Nanobody variants against Enhancer of rudimentary homolog

The nanobody covers a surface of Enhancer of rudimentary homolog formed mainly by the target's C-terminal helix and a neighboring loop, where hydrophobic side chains lie among charged and polar ones. All structures and binding effects described here are computed, and none comes from an experiment.

The target sequence is: MSHTIVLVQPTKRPEGTTYADYESVNECMEGVCKMYEEHLKRMNLNSPSITYDINQLFDFIDDLADLSCLVYRADTQTYQPYNKDWTKEKIYVLLRRQAQQAGK

The starting nanobody is: QVQLQESGGGLVQAGGSLRLSCTTSGRISSKYIMSWFRQAPGEEREFVGAIFLAGGGIDYADSVKGRFTISRDNAKNTFYLQMNSLKTEDTAVYYCAALERRGGDGPGFKFYWGQGTQVTVSS

Residues are numbered sequentially along each chain, without an antibody numbering scheme. Each variant is made from the template, meaning the best design so far, and is compared with it.

What does S30H do in CDR1, where the binder's serine only grazes target D53 and N55? It is predicted to weaken binding greatly, and the starting design remains the template. The variant has no reliable modelled pose, so its contacts are unknown. A histidine ring may be too bulky for this edge of the interface.

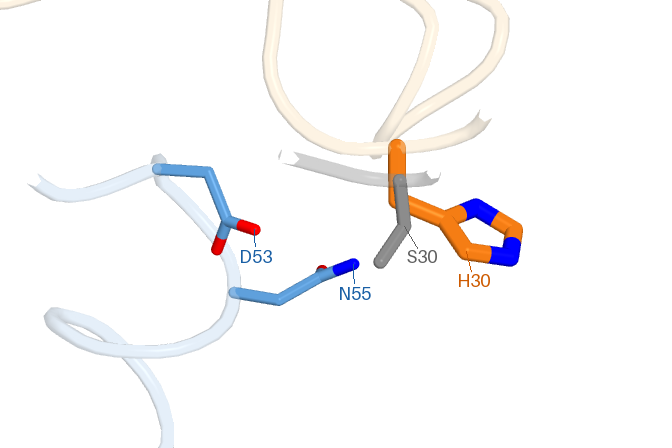
S30H beside target D53 and N55, with the old side chain in gray, the new one in orange and target residues in blue. Throughout, dashed lines are the polar contacts of just the one model drawn; the text counts only contacts that most of the models share.

G57 in CDR2 makes only glancing contact with target Y92, so how does G57V fare? It ranks far worse, and the complex cannot be modelled with confidence. Valine branches close to the backbone and may crowd its surroundings or strain the local conformation.

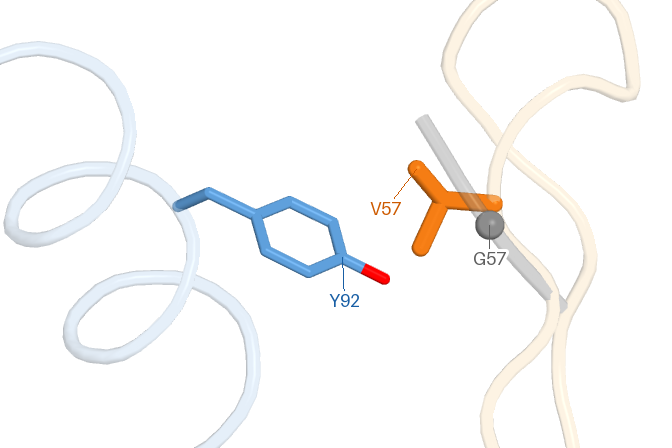
G57V near target Y92, with the variant laid onto the template's pose.

In CDR3, R101 forms a salt bridge with target E37, hydrogen bonds to Y52 and Q98, pairs its backbone with that of Y52, and lies against Y52 and L95. What follows from R101L? Predicted affinity is much lower, with no dependable pose. Leucine keeps some hydrocarbon surface but gives up length and positive charge, either of which may matter in this partly acidic site.

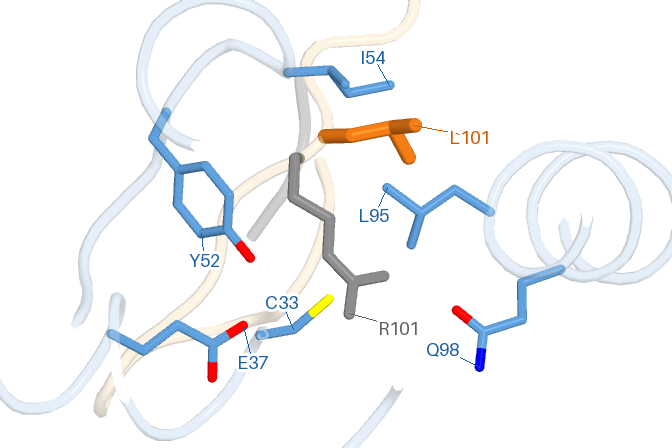
R101L laid onto the template's pose, among target C33, E37, Y52, I54, L95 and Q98.

The ring of F52 in CDR2 rests against Y92 and R96 on the target's helix. What is the effect of F52T? The mutation is expected to hurt badly, and it leaves the binder's placement uncertain. A small polar threonine probably cannot cover the surface that a flat aromatic ring does.

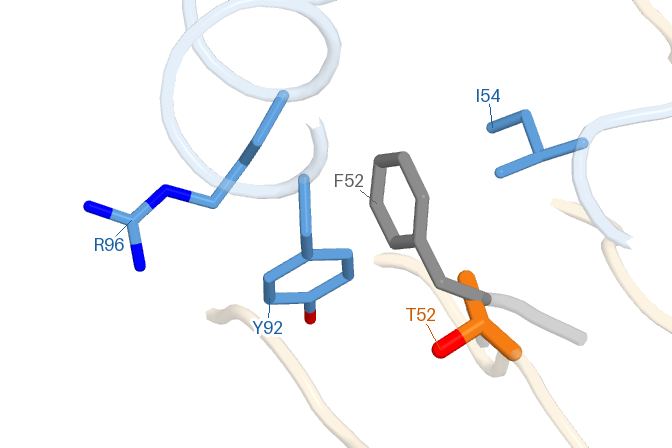
F52T superimposed on the template's pose, with target I54, Y92 and R96.

How does F52S compare with the template, given that it removes the same ring from target Y92 and R96? It ranks worse and yields no trustworthy pose. Lost packing is again the likely cause, though the contacts do not explain why serine costs less than threonine.

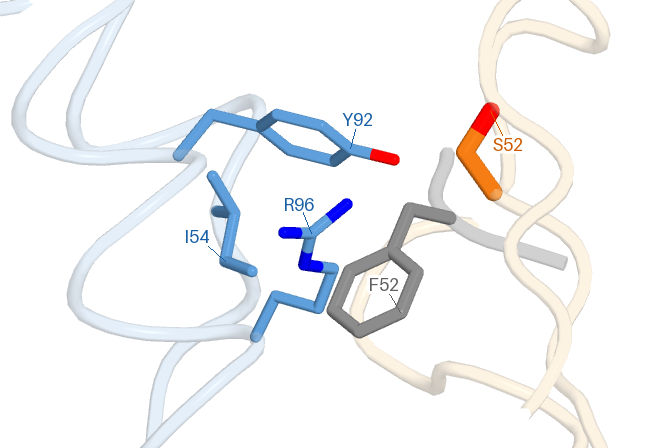
F52S near target I54, Y92 and R96, with the variant laid onto the template's pose.

What if the side chain facing target Y92 and R96 stays hydrophobic, as in F52I? This is predicted to be deleterious, so the template keeps F52. No convincing complex emerges, but the result suggests that hydrophobicity alone is insufficient and that the ring's size or shape matters.

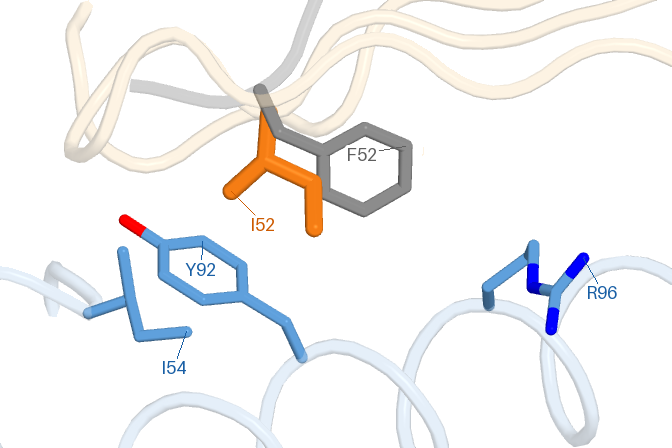
F52I with target I54, Y92 and R96.

D59 in CDR2 lies against target R96, forms a salt bridge with it and hydrogen bonds to Q100. How does D59S change the prediction? It is predicted to weaken binding sharply, and the new contacts cannot be assigned. Serine is shorter and uncharged, so the likely cost is the charge pairing with R96, perhaps along with the bond to Q100.

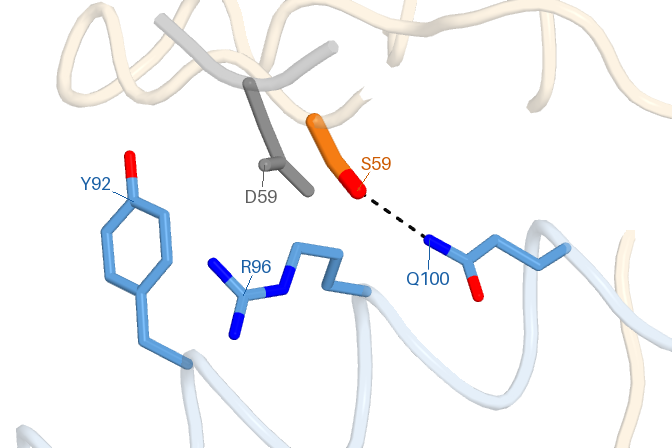
D59S with target Y92, R96 and Q100.

L53 in CDR2 just brushes target N55, so what comes of L53M? The variant ranks worse, and its pose is unresolved. So faint a contact does not explain the loss, although the more flexible methionine might support the loop's shape less well.

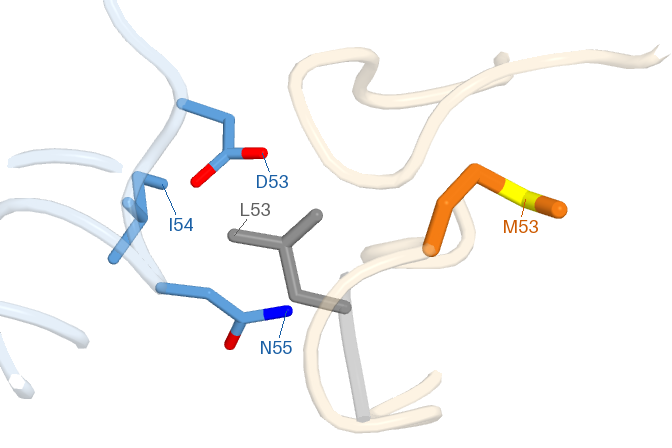
L53M overlaid on the template's pose, beside target D53, I54 and N55.

What happens with R101V, which replaces the binder arginine that engages target E37, Y52, L95 and Q98? Predicted affinity is far lower, and the template is unchanged. There is no reliable structure to inspect. Valine is short and neutral like leucine, which supports the inference that this position needs reach, positive charge or both.

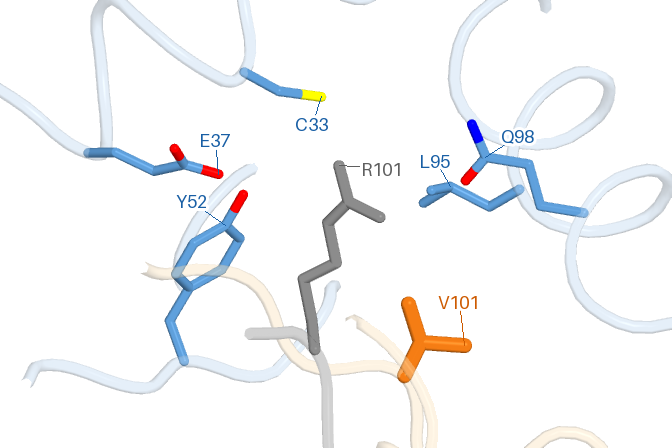
R101V among target C33, E37, Y52, L95 and Q98.

How does G57R fare in place of the binder glycine that scarcely meets target Y92? It is predicted to strengthen binding, and this variant becomes the template. R57 forms a salt bridge with target E89 and lies along Y92. Elsewhere, binder F52 gains contact with target L95 and binder A54 with target D53 and N55, while binder K31 loses its packing against D53. Unlike valine, arginine is unbranched near the backbone and carries a charge far enough to meet E89, which plausibly explains the difference.

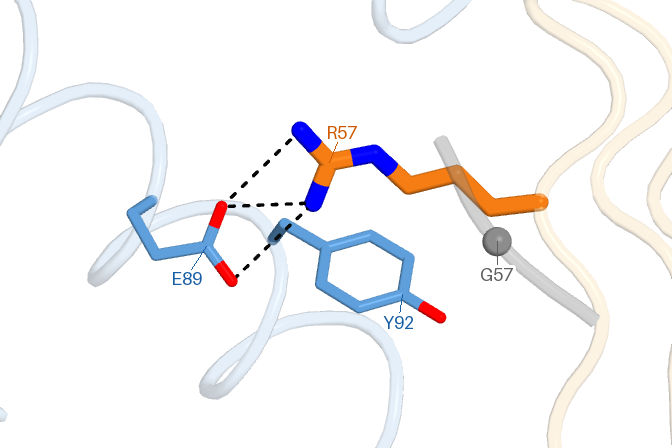
G57R with target E89 and Y92.

In this template, binder R101 forms salt bridges with target E30 and E37, hydrogen bonds to Y52 and Q98, and presses against Y52 and L95. What does R101K do? It ranks better and is carried forward with G57R. K101 keeps the packing against Y52 and L95 and makes a backbone hydrogen bond with Y52, but lacks the salt bridges and arginine's other hydrogen bonds. Those therefore seem dispensable. A long, slimmer, still positive side chain may let the two backbones pair more comfortably.

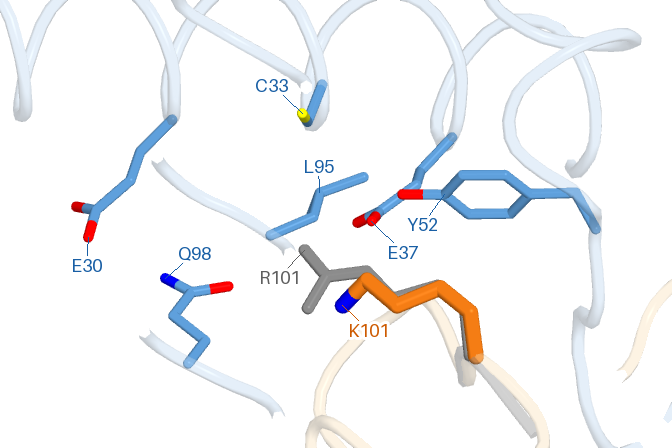
R101K among target E30, C33, E37, Y52, L95 and Q98.

F111 in CDR3 sits against target A102 and G103 at the end of the helix. What is expected of F111L? It is predicted to be beneficial and joins G57R/R101K in the template. L111 touches A102 but no longer target G103, and binder F109 now reaches A102 as well. The smaller side chain may allow that nearby ring to settle against the helix.

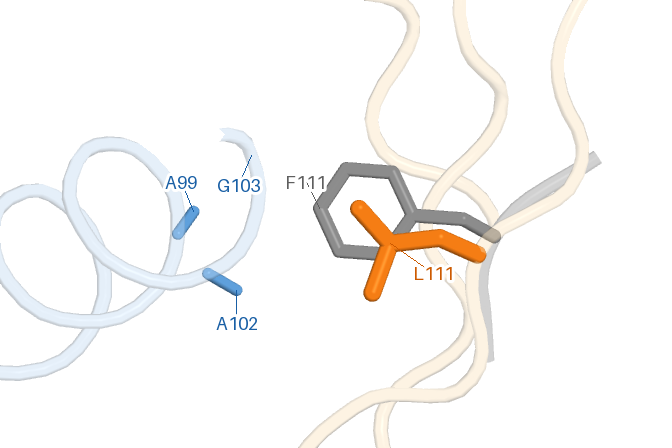
F111L with target A99, A102 and G103.

Binder F52 now contacts target I54, Y92, L95 and R96. How does F52Q rank? It ranks far below the template, and the binder cannot be placed with confidence. A flexible polar amide is probably a poor match for the largely nonpolar surface that the ring covers.

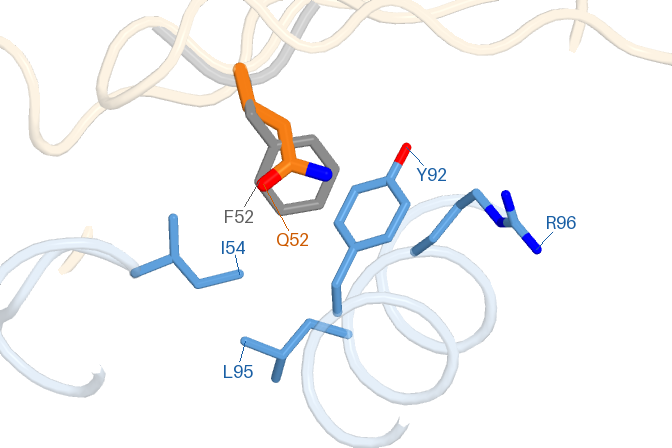
F52Q laid onto the template's pose, with target I54, Y92, L95 and R96.

The binder's own G103, in CDR3, shares a backbone hydrogen bond with target I50. What results from G103N? It is predicted to be strongly deleterious. N103 keeps that bond and adds contact with target E37, but binder K101 loses both its backbone bond to Y52 and its packing against Y52 and L95. The added side chain seems to shift the loop, gaining a local contact at the expense of a more valuable anchor.

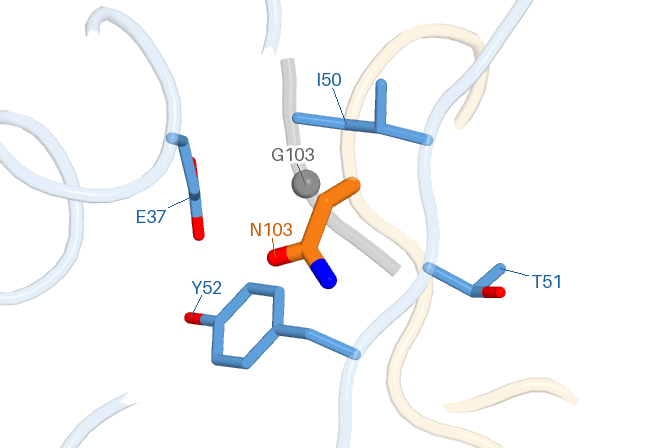
G103N in the binder, with target E37, I50, T51 and Y52.

K31 in CDR1 leans on target D53 in the current template. Does K31N make a difference? It is predicted to be about neutral, and the template retains lysine. N31 touches target Y52 as well as D53, to no evident advantage. This suggests that a positive charge here contributes little, despite the nearby aspartate.

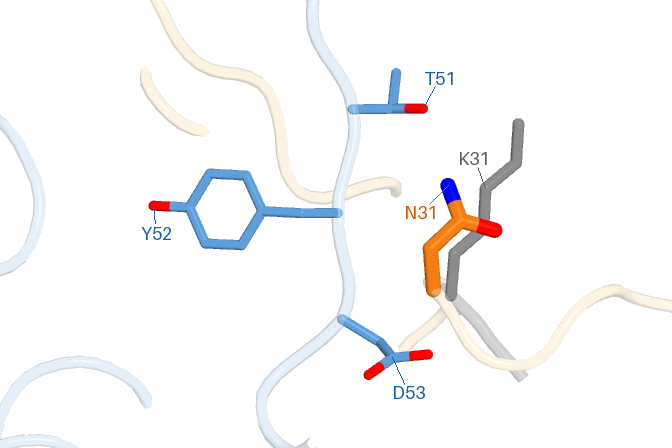
K31N with target T51, Y52 and D53.

Binder R57 pairs with target E89 and rests on Y92, so what is the effect of R57M? It is expected to hurt considerably, and no credible pose results. Methionine is long and unbranched but cannot form a salt bridge, which points to charge as an important part of arginine's contribution.

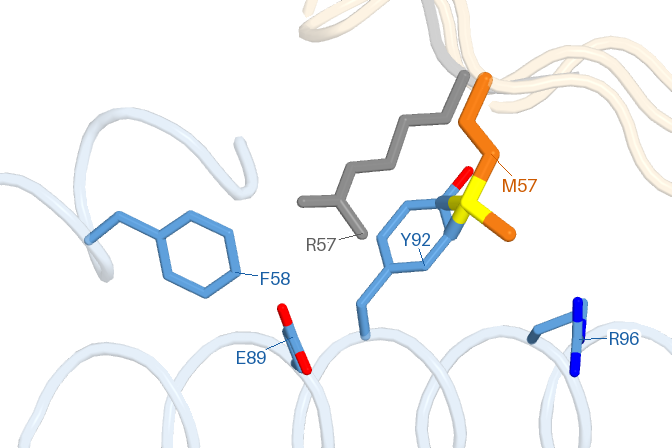
R57M superimposed on the template's pose, with target F58, E89, Y92 and R96.

What does F52L do in place of the binder ring that spans target I54, Y92, L95 and R96? Predicted affinity is much lower, so phenylalanine stays. L52 still reaches I54 and Y92 but loses L95 and R96, and binder A54 parts from target D53. Binder S30 gains a backbone hydrogen bond to target N55, while binder I33 and R45 gain packing against target Y92 and G103, respectively. These additions apparently cannot make up for the ring's broad coverage of the helix.

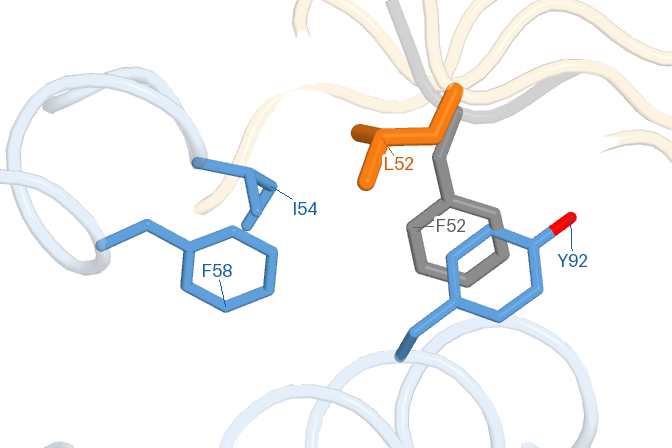
F52L with target I54, F58 and Y92, with the template binder laid onto the variant's pose.

The best design overall is G57R/R101K/F111L, which ranks far better than the start and has a confidently modelled interface.

Its sequence is: QVQLQESGGGLVQAGGSLRLSCTTSGRISSKYIMSWFRQAPGEEREFVGAIFLAGGRIDYADSVKGRFTISRDNAKNTFYLQMNSLKTEDTAVYYCAALEKRGGDGPGFKLYWGQGTQVTVSS

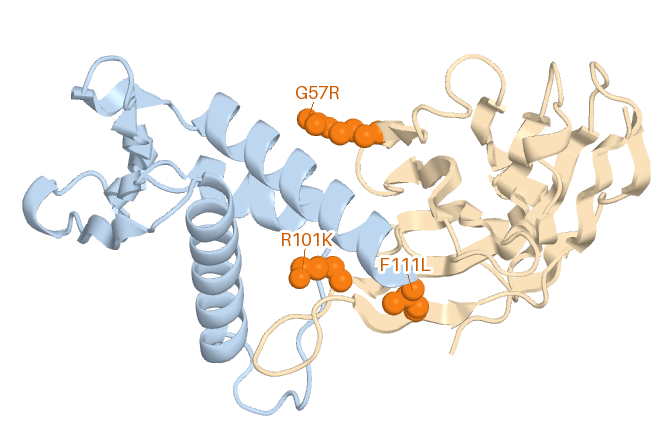
The whole final complex, with the target in pale blue, the binder in pale orange and the side chains of G57R/R101K/F111L as orange spheres.

What does this target want from a binder? Along its C-terminal helix, the predictions favor an aromatic ring accompanied by complementary charges. Binder F52 covers target I54, Y92, L95 and R96, while a long positive side chain at 57 meets target E89 and an acidic one at 59 meets R96.

At the target's loop, they favor backbone pairing by CDR3, with lysine at binder position 101 lying against target Y52 and L95, and glycine at 103 bonding to target I50. Near the helix tip, leucine is preferred to phenylalanine at binder position 111, alongside F109. Framework residues F37, R45, F47 and W113 also cover the target's C-terminal end in the model, though no variant tests them.

The predictions argue against smaller or nonaromatic residues at binder position 52, short hydrophobic ones at 101, and removal of the charge at 57 or 59. They also disfavor asparagine at 103, and even changes at lightly touching positions can be costly, as with S30H and L53M. Position 31 appears more forgiving, accepting lysine or asparagine about equally.